The target is an FeS cluster biogenesis domain-containing protein from Clostridiaceae.

Target sequence: MNITIEDKALSYAREKEGDFVVRTISAPGGCFSMDVREITVEFIKDFKVNEKIFNSYSYKEINVFIEKGLEIKDDEVLIYQKAKLPFIGERFGSKGVSVKYL

Starting antibody Fv, numbered sequentially along each chain: VH: QVQLVQSGAEVKKPGASVKVSCKASGYTFTKYAINWMRQAPGQGLEWMGWISPLFNAATYADKFQGRVTFTLDTSISTAYMELSRLRSDDTAVYYCARIDIYQNYALDYWGQGTLVTVSS VL: DVVMTQSPLSLPVTLGQPASISCRSSQSLQLLEDLDILHWYLQKPGQSPQLLIYLADDRESGVPDRFSGSGSGTDFTLKISRVEAEDVGVYYCMQNLHSPITFGQGTKLEIK

Structure prediction before any mutation:
Amino acid sequence: MNITIEDKALSYAREKEGDFVVRTISAPGGCFSMDVREITVEFIKDFKVNEKIFNSYSYKEINVFIEKGLEIKDDEVLIYQKAKLPFIGERFGSKGVSVKYL
Amino acid sequence: QVQLVQSGAEVKKPGASVKVSCKASGYTFTKYAINWMRQAPGQGLEWMGWISPLFNAATYADKFQGRVTFTLDTSISTAYMELSRLRSDDTAVYYCARIDIYQNYALDYWGQGTLVTVSS
Amino acid sequence: DVVMTQSPLSLPVTLGQPASISCRSSQSLQLLEDLDILHWYLQKPGQSPQLLIYLADDRESGVPDRFSGSGSGTDFTLKISRVEAEDVGVYYCMQNLHSPITFGQGTKLEIK
């Protein structure tokens, strides 16, 4: 599996000294069991990984933790920085990761 | 240290409403959903629903749909549960709890509980 | 809704002896291989519930190693290798894989 972090996101991660966490979150509410799930990317300092839940990857010394059970297109994942919204901090996204359905 | 502190006990008459507060500290309030449970005297735990500051949305268990409302005041890291048209069988201890979507998917920290007594 | 069935509902135990509590779900709680969204709580008398075991077999920080969880899919077990007086209370299993969140009926552990 190939992990790539876009230059903007990579620079941010180096400056703030943290890692990217790619996971599903039910909307609404964050409960794993809700009917709708979407992929989110968070930047987290000092993330304590649970290897039952996440696979660990790295790109140029920045960790990327990806929730297990997600569908990976073409064995490639891109982490990128989203457009900044007023009054919201830095936002990130991923390409190549989707929710796996039966 | 993660802590959830709930408002004090309430005594209400049938038909009234009650609003219970749950103040969070020791973690980033906006990253974790707050779930609400209740426990009638001598009975088990019952999930009422949850509210997420992250998605700014609430989900209610079917049994309480239309009678319960969850709200947030993120400026003071506080969640609220309001239950209307109270009946005597709403007498219970009401709990808030945080759900940890990062490490365990469990309700890892609970408030101390708020006894709501509904009597004529 | 997923029904969580605990057995026994009442569990009198002699101090220092082992105890075992069963939890069965009406649907599989397995999200992935070796990942079951099933948790155990202890409610001591007069207290709120506290997390003991998460994801079927992981102990929460500060929980003594005499507590252990096992099982997968629909059948789960909480074991206490040597019961102590502080273990008295009601034990609940809870699932969070399927909406709505549901709890078992509770198992009251008491010293006989």

Nothing here is measured in an experiment; all structures and binding effects are computational predictions.

## Round 1: heavy Y102G

Heavy Tyr102, in CDR-H3, hydrogen-bonds to the target's Arg23 and Glu42 and rests against its Ile44 and Phe47. Y102G is worth a look, because it is predicted to impair binding.

The mutant cannot be placed reliably on the target, but losing the ring probably leaves this patch uncovered. The starting design remains the parent, the best design so far and the base for the next mutation.

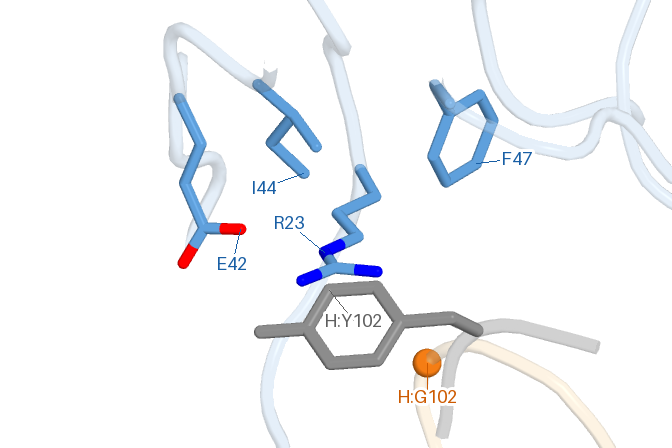
Heavy Y102G, with the old side chain in gray, the new residue in orange, and target Arg23, Glu42, Ile44 and Phe47 in blue. Here and below, any dashes link polar atoms that lie close in one sampled model; the description keeps to bonds found in a majority of the models.

## Round 2: heavy Y102H and light D58G

Heavy Tyr102 now becomes histidine, while light Asp58, which forms a salt bridge from CDR-L2 to target Lys52, becomes glycine. The pair likely makes a far looser binder than the parent.

No dependable structure emerges. A smaller ring and a missing negative charge could each hurt, and their effects cannot be separated. Both mutations are dropped.

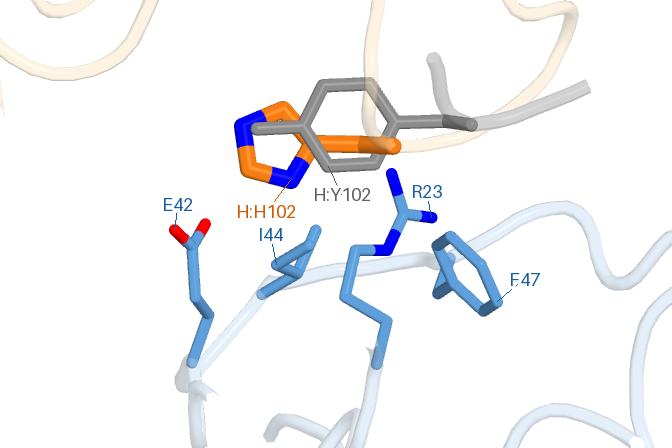
Heavy Y102H with target Arg23, Glu42, Ile44 and Phe47.

## Round 3: heavy Y105W

Heavy Tyr105, in CDR-H3, lies against target Phe32 and Ile53 and hydrogen-bonds to target Glu67. Here Y105W is under evaluation, and the result is predicted to bind about as tightly as the parent.

Tryptophan touches all three residues but loses the hydrogen bond. Its larger surface may make up the difference. Tyrosine stays.

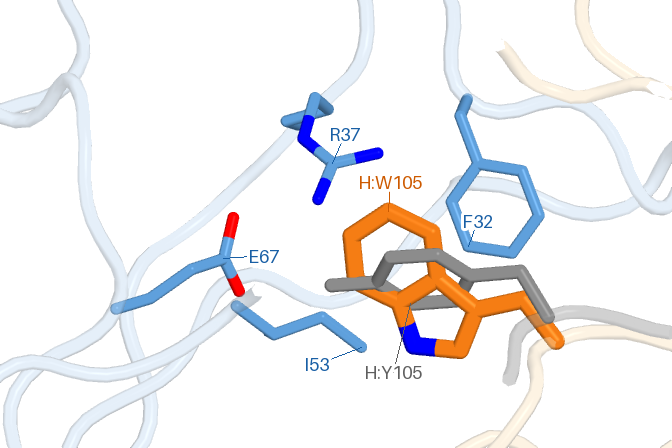
Heavy Y105W with target Phe32, Arg37, Ile53 and Glu67.

## Round 4: heavy Y102W

Back at heavy Tyr102, tryptophan replaces the ring that spans target Arg23, Glu42, Ile44 and Phe47. Y102W deserves a look, because it hardly moves predicted binding.

Both hydrogen bonds and the Phe47 contact disappear, while the other packing survives. Set beside glycine, this suggests that a large aromatic surface matters more than the hydroxyl. The parent is unchanged.

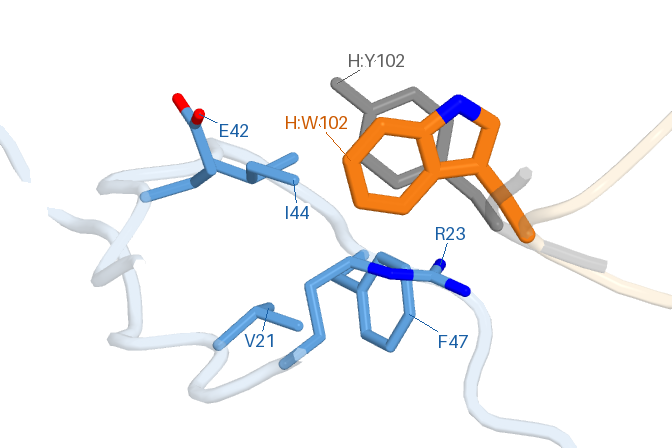
Heavy Y102W with target Val21, Arg23, Glu42, Ile44 and Phe47.

## Round 5: heavy L54Y

Heavy Leu54, in CDR-H2, only grazes target Ile25. L54Y is expected to make a tighter binder than the parent, and it is carried forward.

Tyrosine settles against target Ile25 and Glu38 and hydrogen-bonds to the glutamate. A ring tipped with a hydroxyl plausibly suits this half-greasy, half-charged spot. Nearby, heavy Thr59 gains a hydrogen bond to the backbone of target Gly29.

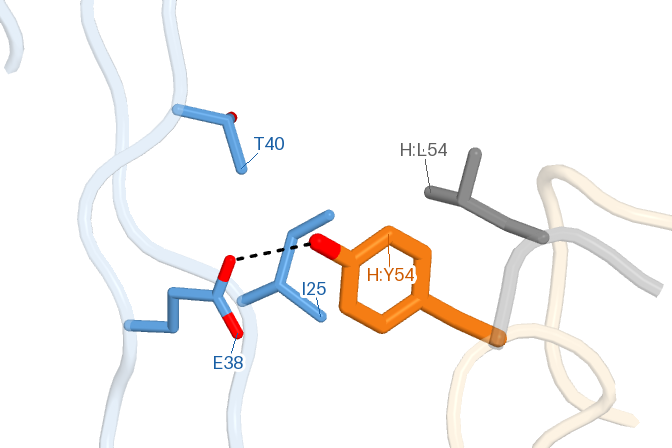
Heavy L54Y with target Ile25, Glu38 and Thr40.

## Round 6: light L55W and L97W

Light Leu55, in CDR-L2, contacts target Lys52 and Ile53, and its backbone hydrogen-bonds to that lysine. Light Leu97, in CDR-L3, leans on target Phe32. With both changed to tryptophan, the modelled binder is far looser than the parent.

The new contacts cannot be read with confidence. One or both sites may lack room for so large a ring, and the leucines stay.

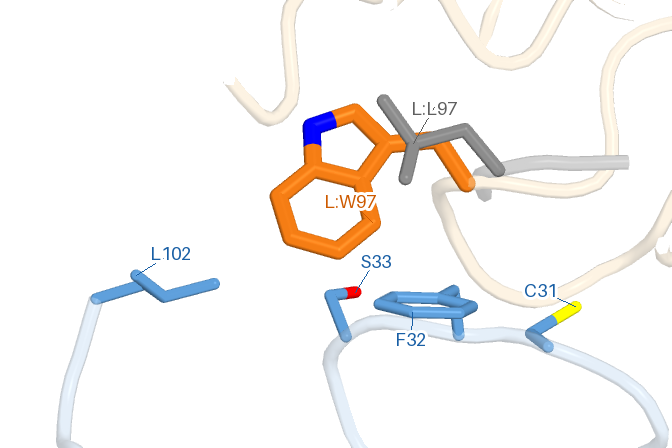
Light L97W with target Cys31, Phe32, Ser33 and Leu102.

## Round 7: heavy S52T

Heavy Ser52, in CDR-H2, has no consistent contact with the target. S52T adds a methyl group and leaves predicted binding about where it is.

Threonine reaches target Ala27, but heavy Tyr54 loses its packing against target Glu38. The gain and loss may cancel, and the mutation is not kept.

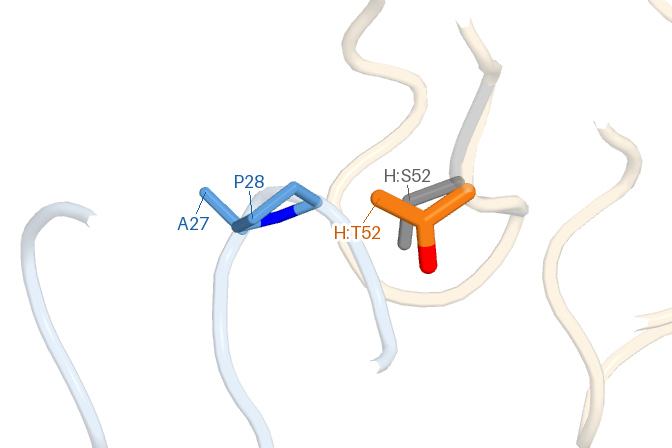
Heavy S52T with target Ala27 and Pro28.

## Round 8: heavy N104S

Heavy Asn104, in CDR-H3, just brushes target Ile53. N104S is predicted to make the binder tighter, and it joins the parent.

Serine brushes the same residue, so the contacts do not explain the gain. A smaller side chain might help the loop position its neighbors, heavy Gln103 and Tyr105.

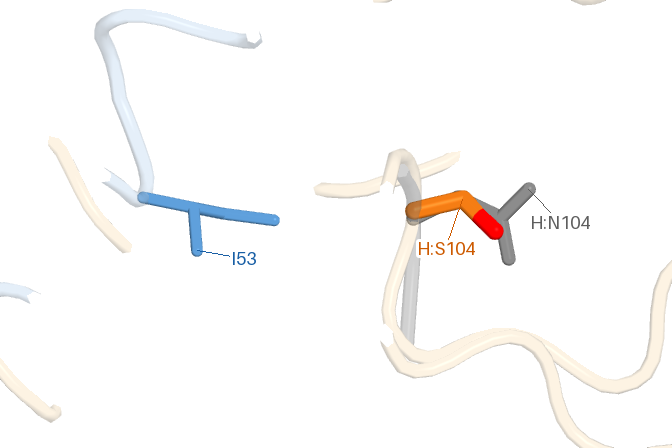
Heavy N104S with target Ile53.

## Round 9: light D34G

Light Asp34, in CDR-L1, makes only glancing contact with target Lys52. The mutation on test is D34G, and its computed binding is about the same as the parent's.

Glycine is equally peripheral, which suggests that the charge contributes little here. Aspartate is retained.

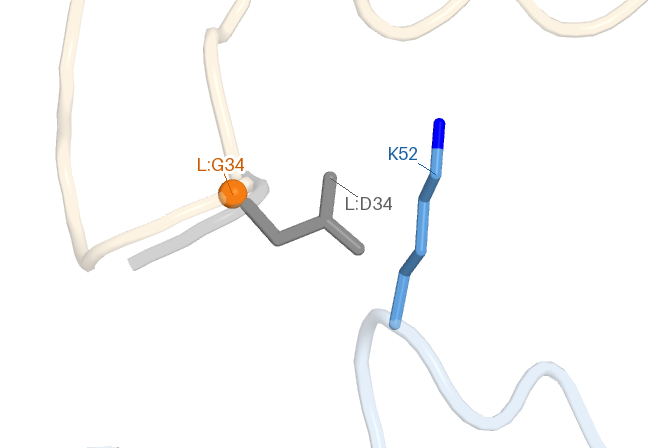
Light D34G with target Lys52.

## Round 10: heavy I101S

Heavy Ile101, in CDR-H3, presses against target Arg23. I101S is worth a look, because it improves predicted binding, giving a new parent.

Serine only skims target Arg23, Ile53 and Phe54, but the backbone of heavy Lys31 gains a hydrogen bond to that arginine. Removing a bulky hydrophobic group may let the arginine reach a polar partner.

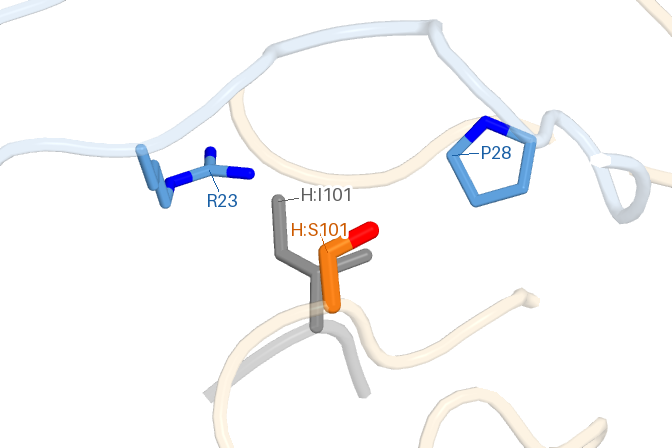
Heavy I101S with target Arg23 and Pro28.

## Round 11: heavy K31R

Besides its backbone bond to target Arg23, heavy Lys31 in CDR-H1 forms a salt bridge with target Glu42. K31R likely makes the binder neither tighter nor looser in the modelled complex.

Arginine preserves both interactions and adds contact with target Ile44. Either positive side chain seems to serve, and lysine stays.

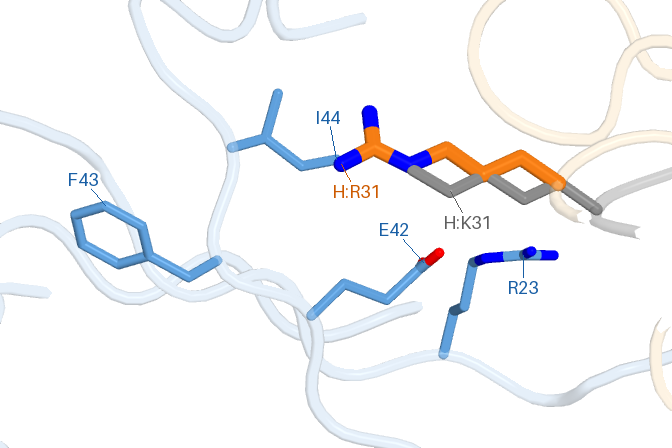
Heavy K31R with target Arg23, Glu42, Phe43 and Ile44.

## Round 12: light E33P

Light Glu33, in CDR-L1, makes no lasting contact with the target. This round evaluates E33P, and the result is expected to bind about as well as the parent.

Proline does not engage the target either, and the loop appears to tolerate its stiffer backbone. The mutation is set aside.

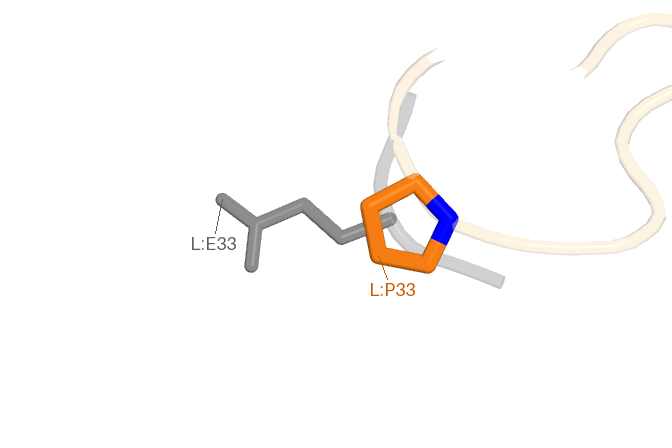
Light E33P, with no target residue close enough to draw.

## Round 13: heavy Y54K and light L55E

Heavy Tyr54 covers target Ile25 and bonds to target Glu38, while light Leu55 sits against target Lys52 and Ile53. Giving both positions a charge is instructive, because it severely impairs predicted binding.

Light Glu55 gains a salt bridge to target Lys52 and a hydrogen bond to target Asn50, but gives up the leucine's packing. Heavy Lys54 loses the tyrosine's contacts and scarcely reaches target Glu42. Elsewhere, the backbone of heavy Ser101 picks up a bond to target Arg23, heavy Lys31 loses both its interactions, and heavy Trp50 leaves target Ser26.

The new polar contacts apparently cannot repay these losses, though neither mutation can be blamed alone. Both are dropped.

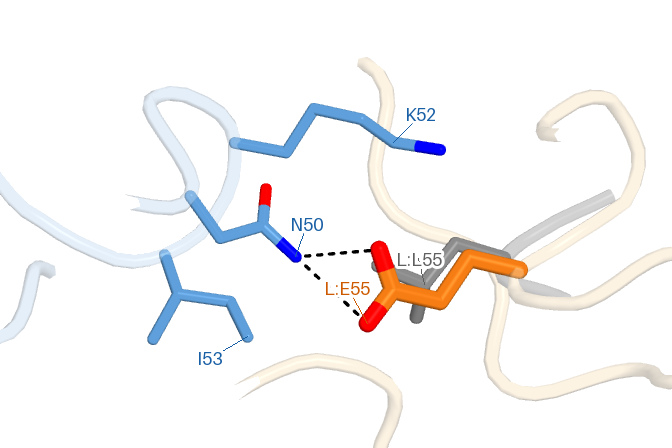
Light L55E with target Asn50, Lys52 and Ile53.

## Round 14: heavy K31R and Y54W

Heavy Lys31 engages target Arg23 and Glu42, and heavy Tyr54 engages target Ile25 and Glu38. Together, K31R and Y54W are predicted to make the binder neither tighter nor looser.

Heavy Arg31 again adds target Ile44. Heavy Trp54 keeps target Ile25 and trades Glu38 for Thr40. Since K31R alone is neutral, either large ring probably works at heavy position 54. The parent stands.

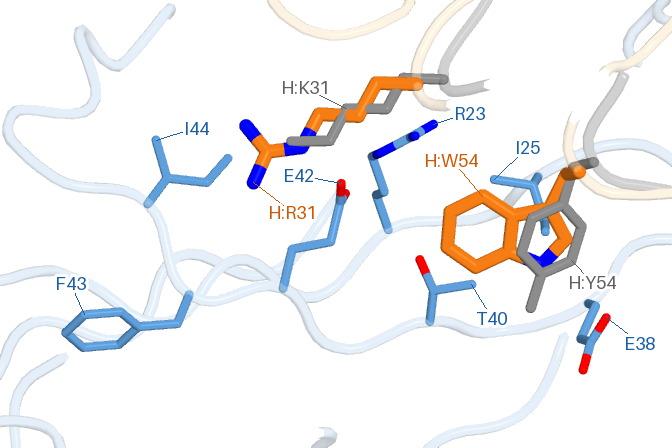
Heavy Y54W and K31R with target Arg23, Ile25, Glu38, Thr40, Glu42, Phe43 and Ile44.

## Round 15: heavy A33E and A57G

Neither heavy Ala33 in CDR-H1 nor heavy Ala57 in CDR-H2 touches the target consistently. A33E and A57G are evaluated together, and the result is a tighter predicted binder than the parent. Both are carried forward.

Heavy Glu33 grazes target Ile25 and Ser26, and heavy Gly57 grazes target Pro28. Such faint contacts do not explain the gain, and either mutation or both could be responsible.

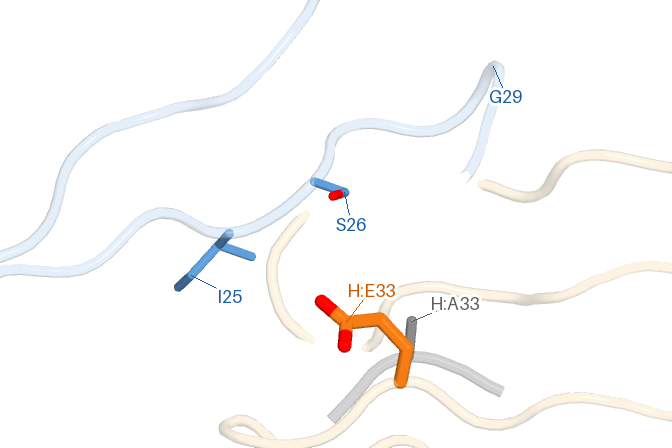
Heavy A33E with target Ile25, Ser26 and Gly29.

## Round 16: light D34E

Light Asp34 still sits at the edge of target Lys52's reach. D34E lengthens the side chain and doesn't noticeably move computed binding.

Glutamate makes the same marginal contact, with no salt bridge. As with glycine, the position seems to matter little, and aspartate stays.

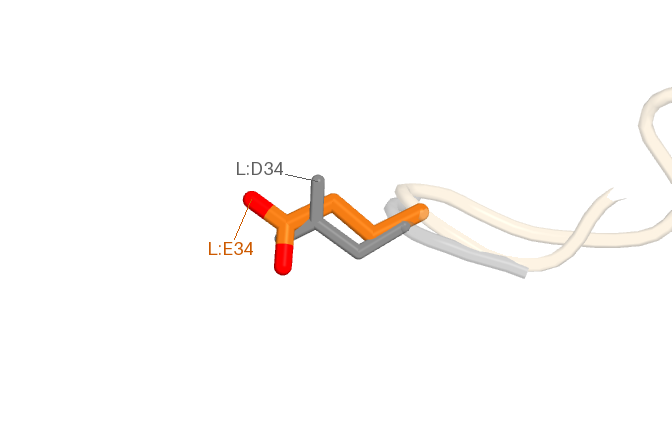
Light D34E, with no target residue near enough to be shown.

## Round 17: heavy K31R

In the current parent, heavy Lys31 still bonds to target Arg23 and Glu42. On this background, K31R is again expected to make the binder neither tighter nor looser.

Arginine keeps those bonds, touches target Ile44 and hydrogen-bonds to the backbone of target Phe43. Heavy Tyr54 also reaches target Thr40. The extra contacts may only offset the cost of ordering and desolvating the arginine, and lysine is kept.

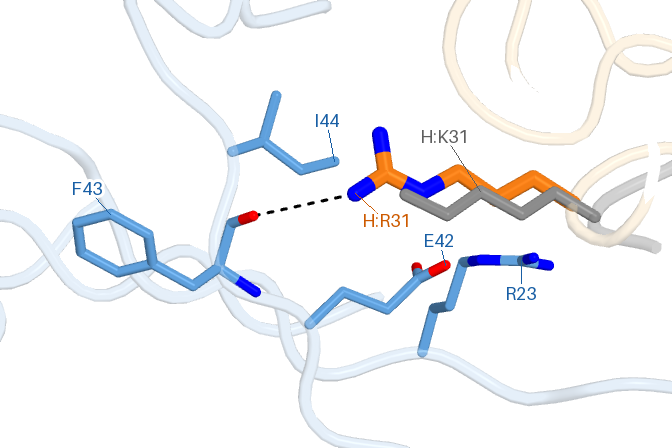
Heavy K31R with target Arg23, Glu42, Phe43 and Ile44.

## What the predictions favor

The best design comes from round 15 and carries heavy A33E, L54Y, A57G, I101S and N104S, with the light chain unchanged. It is predicted to bind far better than the start, and its interface is modelled with confidence.

Final design: VH: QVQLVQSGAEVKKPGASVKVSCKASGYTFTKYEINWMRQAPGQGLEWMGWISPYFNGATYADKFQGRVTFTLDTSISTAYMELSRLRSDDTAVYYCARIDSYQSYALDYWGQGTLVTVSS VL: DVVMTQSPLSLPVTLGQPASISCRSSQSLQLLEDLDILHWYLQKPGQSPQLLIYLADDRESGVPDRFSGSGSGTDFTLKISRVEAEDVGVYYCMQNLHSPITFGQGTKLEIK

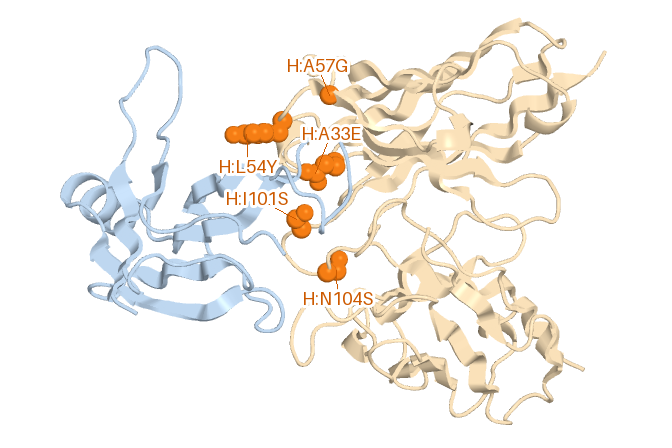
The final complex, with the target in pale blue, the binder in pale orange and the side chains that differ from the start as orange spheres.

On the heavy chain, the predictions favor large aromatics where the target mixes hydrophobic and charged residues. Heavy Tyr102 covers target Arg23, Glu42, Ile44 and Phe47, heavy Tyr54 meets target Ile25 and Glu38, and heavy Tyr105 meets target Phe32, Ile53 and Glu67. Tryptophan appears tolerated at each, without benefit. Heavy Trp50 and Phe55 add rings around target Ala27 and Pro28, though neither is tested.

Around those rings, they favor serine at heavy 101 and 104, and heavy Glu33 paired with Gly57. Either lysine or arginine at heavy 31 can partner target Glu42. On the light chain, Leu55, Asp57 and Asp58 surround target Lys52 with packing and negative charge, while Leu31 and Leu97 flank target Phe32.

The predictions argue against removing the ring at heavy 102. They also disfavor three combinations: histidine there with loss of light Asp58, tryptophans at light 55 and 97, and lysine at heavy 54 with glutamate at light 55. The substitutions tried at light 33 and 34 offer no gain, and extra contacts alone do not ensure tighter predicted binding.